Researcher: The target is a DUF3303 domain-containing protein from the Bacteroidota/Chlorobiota group: MTYMIIERYYRYKVKKLYQRLEVRGRQLPEGVTYINSWVDEGMSTCYQVMESESHEQLKAWMSQWKEFCEFEVIPVISSEEAKKRALQG

The starting nanobody is: EVQLVESGGGLVQPGGSLRLSCAASGFTFSDYYMSWVRQAPGKGLEWIGVISPRGRTYYNPSLKSLVTISRDNSKNTLYLQMNSLRAEDTATYYCARSWWMDFGGPLDDFDIWGQGTTVTVSS

Modeller: All structures and binding outcomes here are computed rather than measured.

Researcher: Numbering each chain sequentially, what does P53M do in the binder's CDR2?

Modeller: It is predicted to bind worse. Pro53 rests against the target's Glu70, whereas the methionine variant has no reliable placement. Proline restricts the backbone, so it may hold this loop in a useful shape. The starting sequence remains the working design.

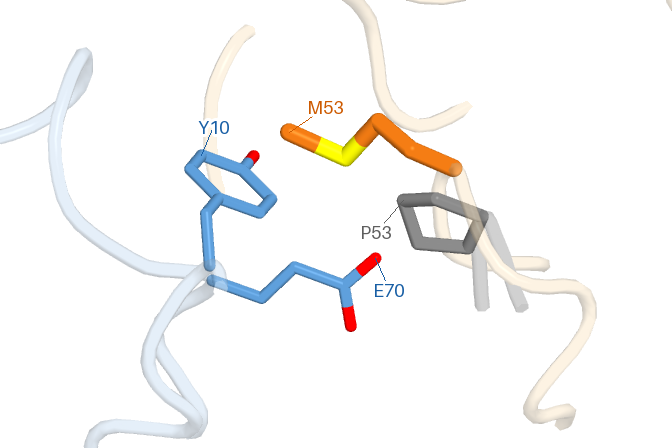
P53M beside target Tyr10 and Glu70, with the old side chain gray, the new one orange and target residues blue. In every panel, a dashed line is a polar contact in that particular model; the text goes by what most predictions agree on, which may be fewer bonds.

Researcher: And Y33V, in CDR1?

Modeller: This variant is also predicted to bind worse and is set aside. The binder's Tyr33 lies against target Glu70 and Glu72 and hydrogen-bonds to the latter. The variant's pose is uncertain, but a short side chain without a hydroxyl could not supply that bond.

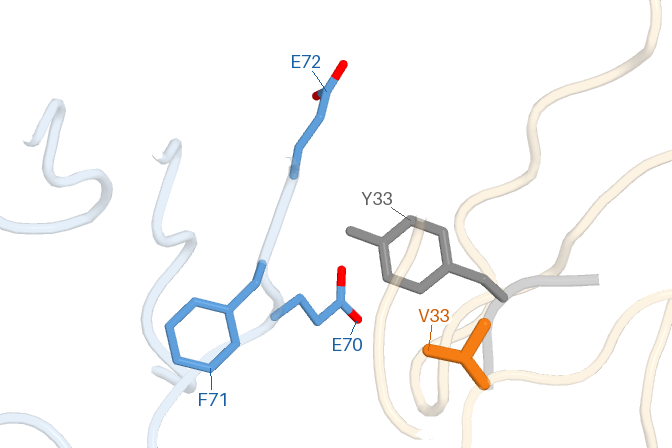
Y33V with target Glu70, Phe71 and Glu72.

Researcher: What about W99P, in CDR3?

Modeller: Predicted binding is worse, so Trp99 stays. Its broad ring covers Lys59, Met62, Ser63 and Lys66 on a target helix. Proline offers much less surface and could bend the loop, though the variant cannot be placed well enough to tell which matters.

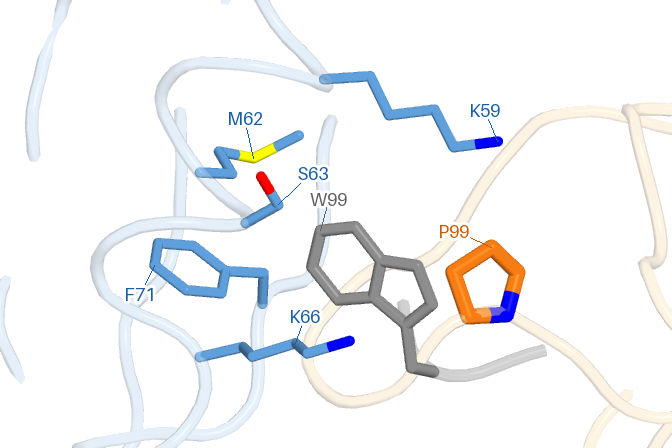
W99P laid onto the earlier design's pose, with target Lys59, Met62, Ser63, Lys66 and Phe71.

Researcher: How does Y58R fare in CDR2?

Modeller: It is predicted to bind worse and is dropped. The binder's Tyr58 touches target Glu72 and hydrogen-bonds to it. Arginine might seem a natural partner for glutamate, but no dependable pose emerges. The tyrosine's shape may matter more here than an opposite charge.

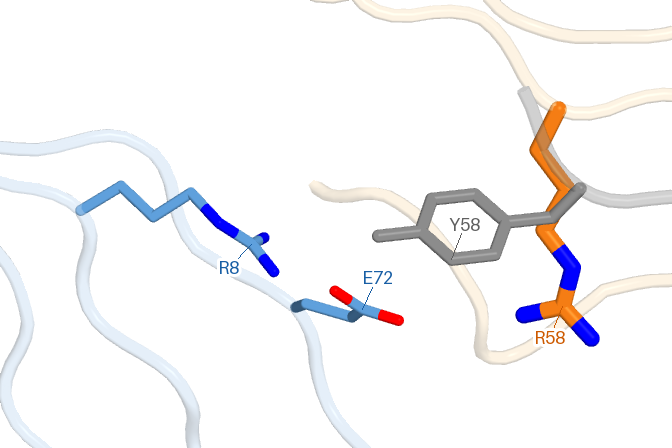
Y58R near target Arg8 and Glu72.

Researcher: What happens with D108I, in CDR3?

Modeller: The prediction is worse binding, leaving the working design unchanged. The binder's Asp108 has no consistent contact with the target, and the isoleucine variant's placement is unresolved, so contacts do not explain this result.

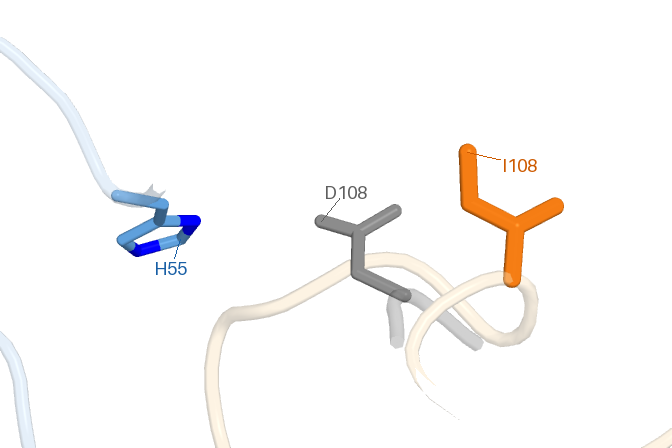
D108I with target His55.

Researcher: And M101F, in the same loop?

Modeller: That variant is predicted to bind far better and becomes the working design. Both methionine and phenylalanine make backbone hydrogen bonds to the backbone of target Phe71 and Val73, as neighbouring strands do. The binder's Phe103 also loses contact with target Glu72, so the contacts offer no clear reason for the gain. Perhaps the stiffer aromatic side chain steadies the loop.

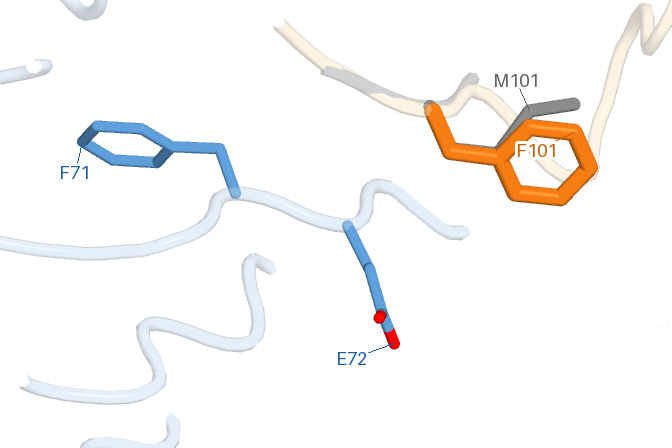
M101F beside target Phe71 and Glu72.

Researcher: With Phe101 in place, what does R54A do in CDR2?

Modeller: It is predicted to bind worse, so Arg54 is kept. The arginine forms a salt bridge with target Glu70, lies against that residue and Tyr10, and hydrogen-bonds to the target backbone at Arg8 and Tyr9. Alanine retains only the bond from its own backbone to Glu70, which suggests that the long, charged side chain contributes.

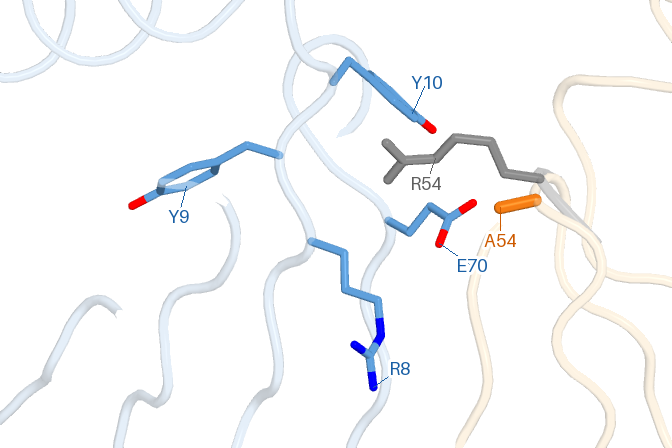
R54A with target Arg8, Tyr9, Tyr10 and Glu70.

Researcher: What about F103L, in CDR3?

Modeller: Far worse binding is predicted, and Phe103 stays. It sits against target Ile74 while its backbone pairs with that of Val73. Leucine is also hydrophobic, yet its variant has no trustworthy pose. The larger, flatter ring may be what seats this part of the loop.

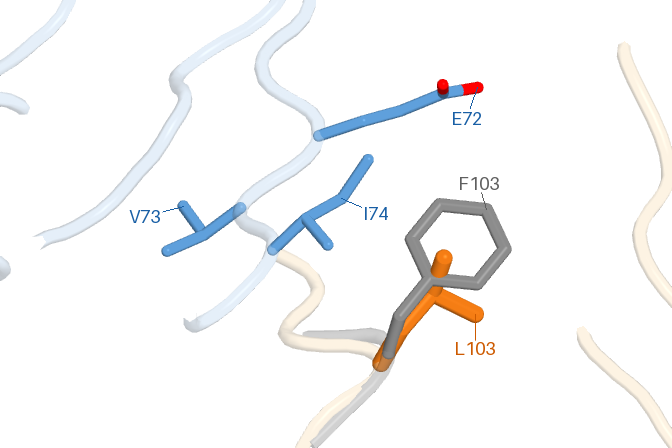
F103L beside target Glu72, Val73 and Ile74.

Researcher: And its neighbour, D102Y?

Modeller: This is predicted to bind better, so Tyr102 joins Phe101 in the working design. Aspartate touches target His55 and hydrogen-bonds to it. Tyrosine gives up the bond but keeps the contact, and also reaches target Tyr3, Val73 and Pro75. Covering that largely nonpolar patch probably outweighs the lost bond.

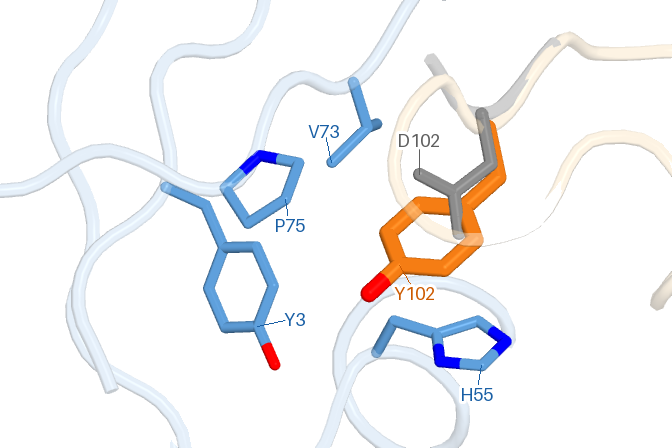
D102Y among target Tyr3, His55, Val73 and Pro75.

Researcher: Further along CDR3, how does G104R compare?

Modeller: It is predicted to bind worse and is not carried forward. The binder's Gly104 only grazes target Val73 and Pro75, while arginine makes fuller contact with Pro75. That added contact may not repay the loss of glycine's small size or backbone freedom.

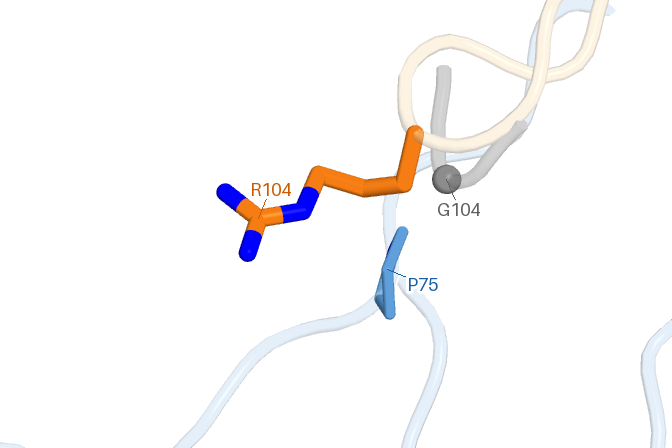
G104R next to target Pro75.

Researcher: Returning to binder position 99, what does W99Q do?

Modeller: The variant is predicted to bind far worse, so tryptophan remains. With glutamine there is no reliable pose to compare with the ring's spread over target Lys59, Met62, Ser63 and Lys66. Together with the proline result, this suggests a need for a broad nonpolar face against the methionine and the lysines' hydrocarbon stems.

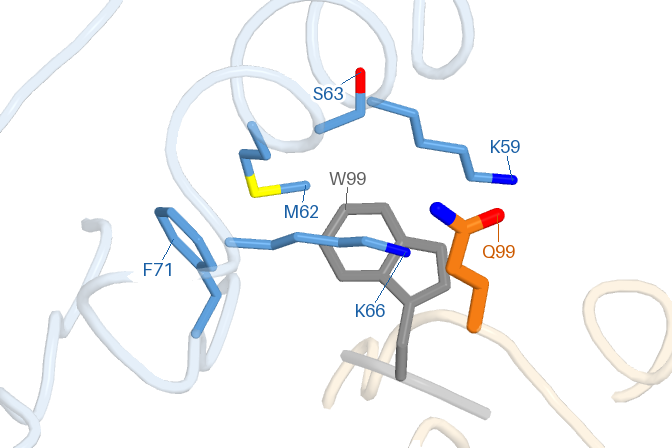
W99Q with target Lys59, Met62, Ser63, Lys66 and Phe71.

Researcher: And P53N, back in CDR2?

Modeller: Predicted binding is far worse, and Pro53 is retained. Proline contacts target Glu70, but where asparagine would sit is unclear. Since both a nonpolar and a polar replacement fall short, proline's compact, constrained ring is plausibly what counts.

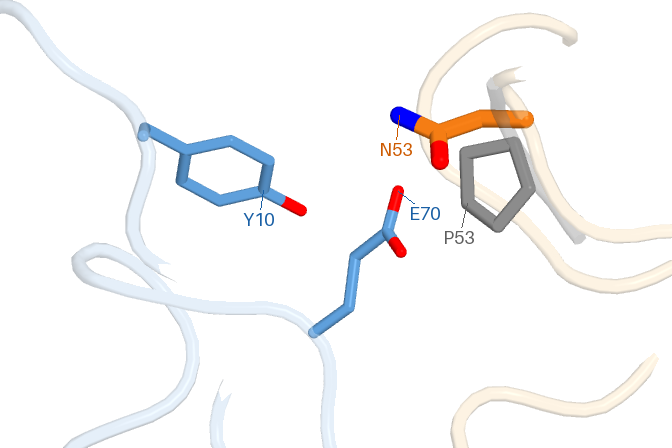
P53N laid onto the earlier design's pose, with target Tyr10 and Glu70.

Researcher: What comes of R56L in that loop?

Modeller: It is predicted to bind far worse, so Arg56 stays. In the working design it lies against target Arg8, a like charge, but also forms salt bridges with Glu70 and Glu72. Leucine keeps no lasting target contact, and the binder's Arg54 trades contact with target Tyr10 for contact with Arg8. Losing the bridges probably costs more than relieving the repulsion gains.

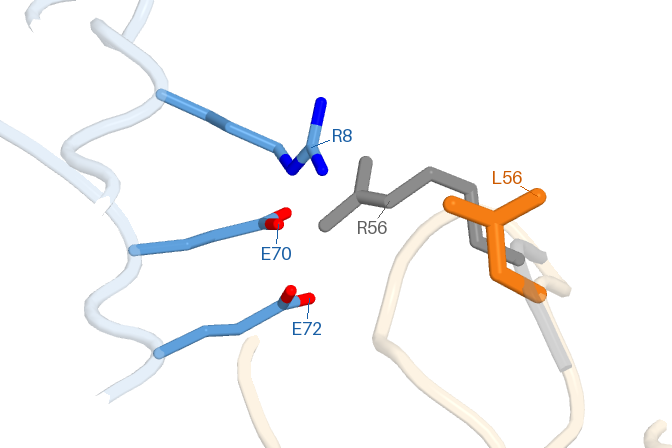
R56L near target Arg8, Glu70 and Glu72.

Researcher: How about F110L, in CDR3?

Modeller: Better binding is predicted, and Leu110 enters the working design. Neither side chain consistently touches the target. Elsewhere, the binder's Phe103 gains contact with target Val73, while its Asp109 comes near the like-charged target Glu56. The benefit may be indirect, through how the loop settles, but the contacts do not establish that.

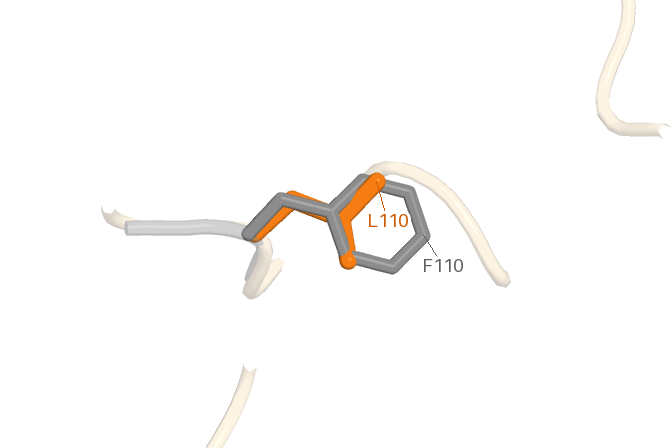
F110L, with no target residue close enough to be drawn.

Researcher: On that background, what does G104N do?

Modeller: It is predicted to bind worse, so glycine is kept. Asparagine leans on target Pro75, which glycine only brushes, but the binder's Phe103 no longer nestles against target Val73. As with arginine, adding a side chain here may disturb the loop's fit.

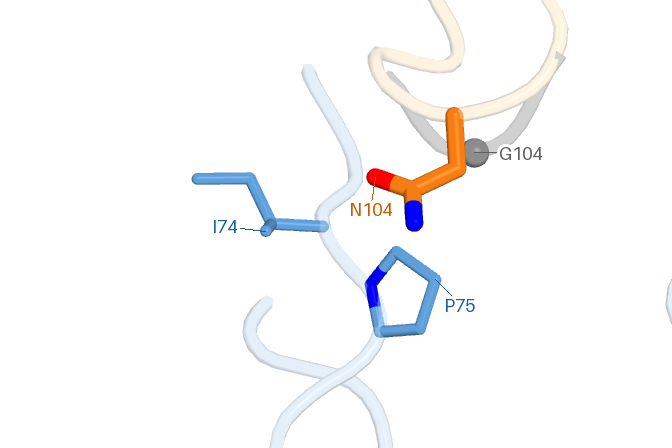
G104N beside target Ile74 and Pro75.

Researcher: And Y102R?

Modeller: That substitution gives far worse predicted binding and is discarded. Arginine still meets target His55 and Val73 but misses Tyr3 and Pro75. The binder's Trp100 also loses its packing against target Phe71, as does Phe103 against Val73. Both charged residues examined at position 102 trail tyrosine, suggesting that an aromatic ring suits this patch.

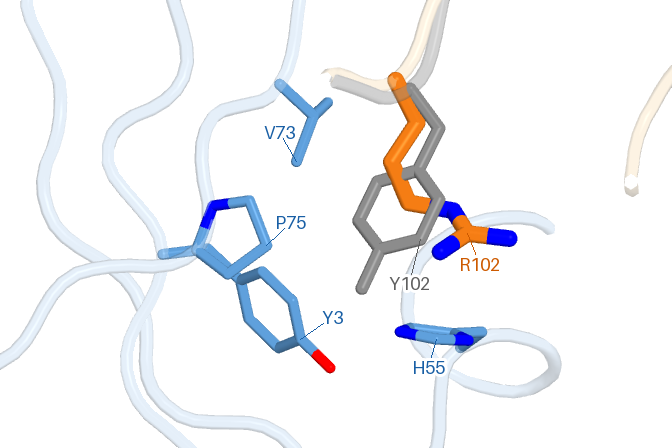
Y102R among target Tyr3, His55, Val73 and Pro75.

Researcher: Which design ranks highest overall?

Modeller: The one carrying M101F+D102Y+F110L, which is predicted to bind far better than the start and has a confidently modelled interface. Its sequence is: EVQLVESGGGLVQPGGSLRLSCAASGFTFSDYYMSWVRQAPGKGLEWIGVISPRGRTYYNPSLKSLVTISRDNSKNTLYLQMNSLRAEDTATYYCARSWWFYFGGPLDDLDIWGQGTTVTVSS

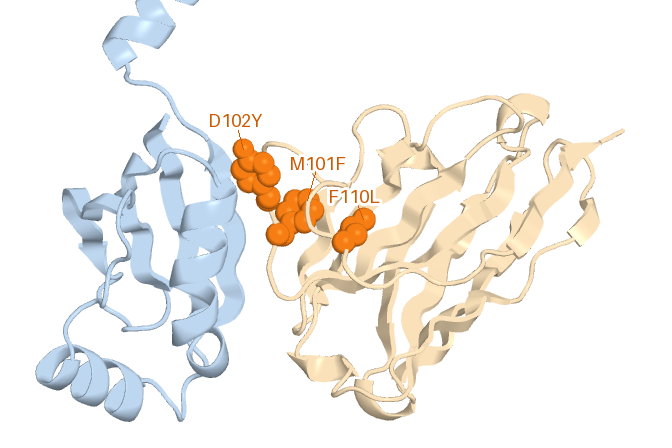
The whole final complex, with the target pale blue, the binder pale orange and the side chains of M101F+D102Y+F110L as orange spheres.

Researcher: What does this target want from a binder?

Modeller: The predictions favor a CDR3 whose backbone pairs with the target strand at Phe71 and Val73, carrying a run of aromatic side chains. The binder's Trp99 covers the target helix, and Trp100, never varied here, spans helix and strand. Phenylalanine is preferred at binder positions 101 and 103, and tyrosine at 102 reaches the patch around target Tyr3 and Pro75. Away from direct contact, leucine is favored over phenylalanine at binder position 110.

Around target Glu70 and Glu72, the predictions favor salt bridges from the binder's Arg54 and Arg56, hydrogen bonds from Tyr33 and Tyr58, and proline at 53. They argue against trading the binder's contacting aromatic rings for smaller or charged side chains, removing those arginines, or adding a side chain at Gly104. Isoleucine in place of the binder's Asp108 is also disfavored, so a residue without a steady contact is not necessarily free to change.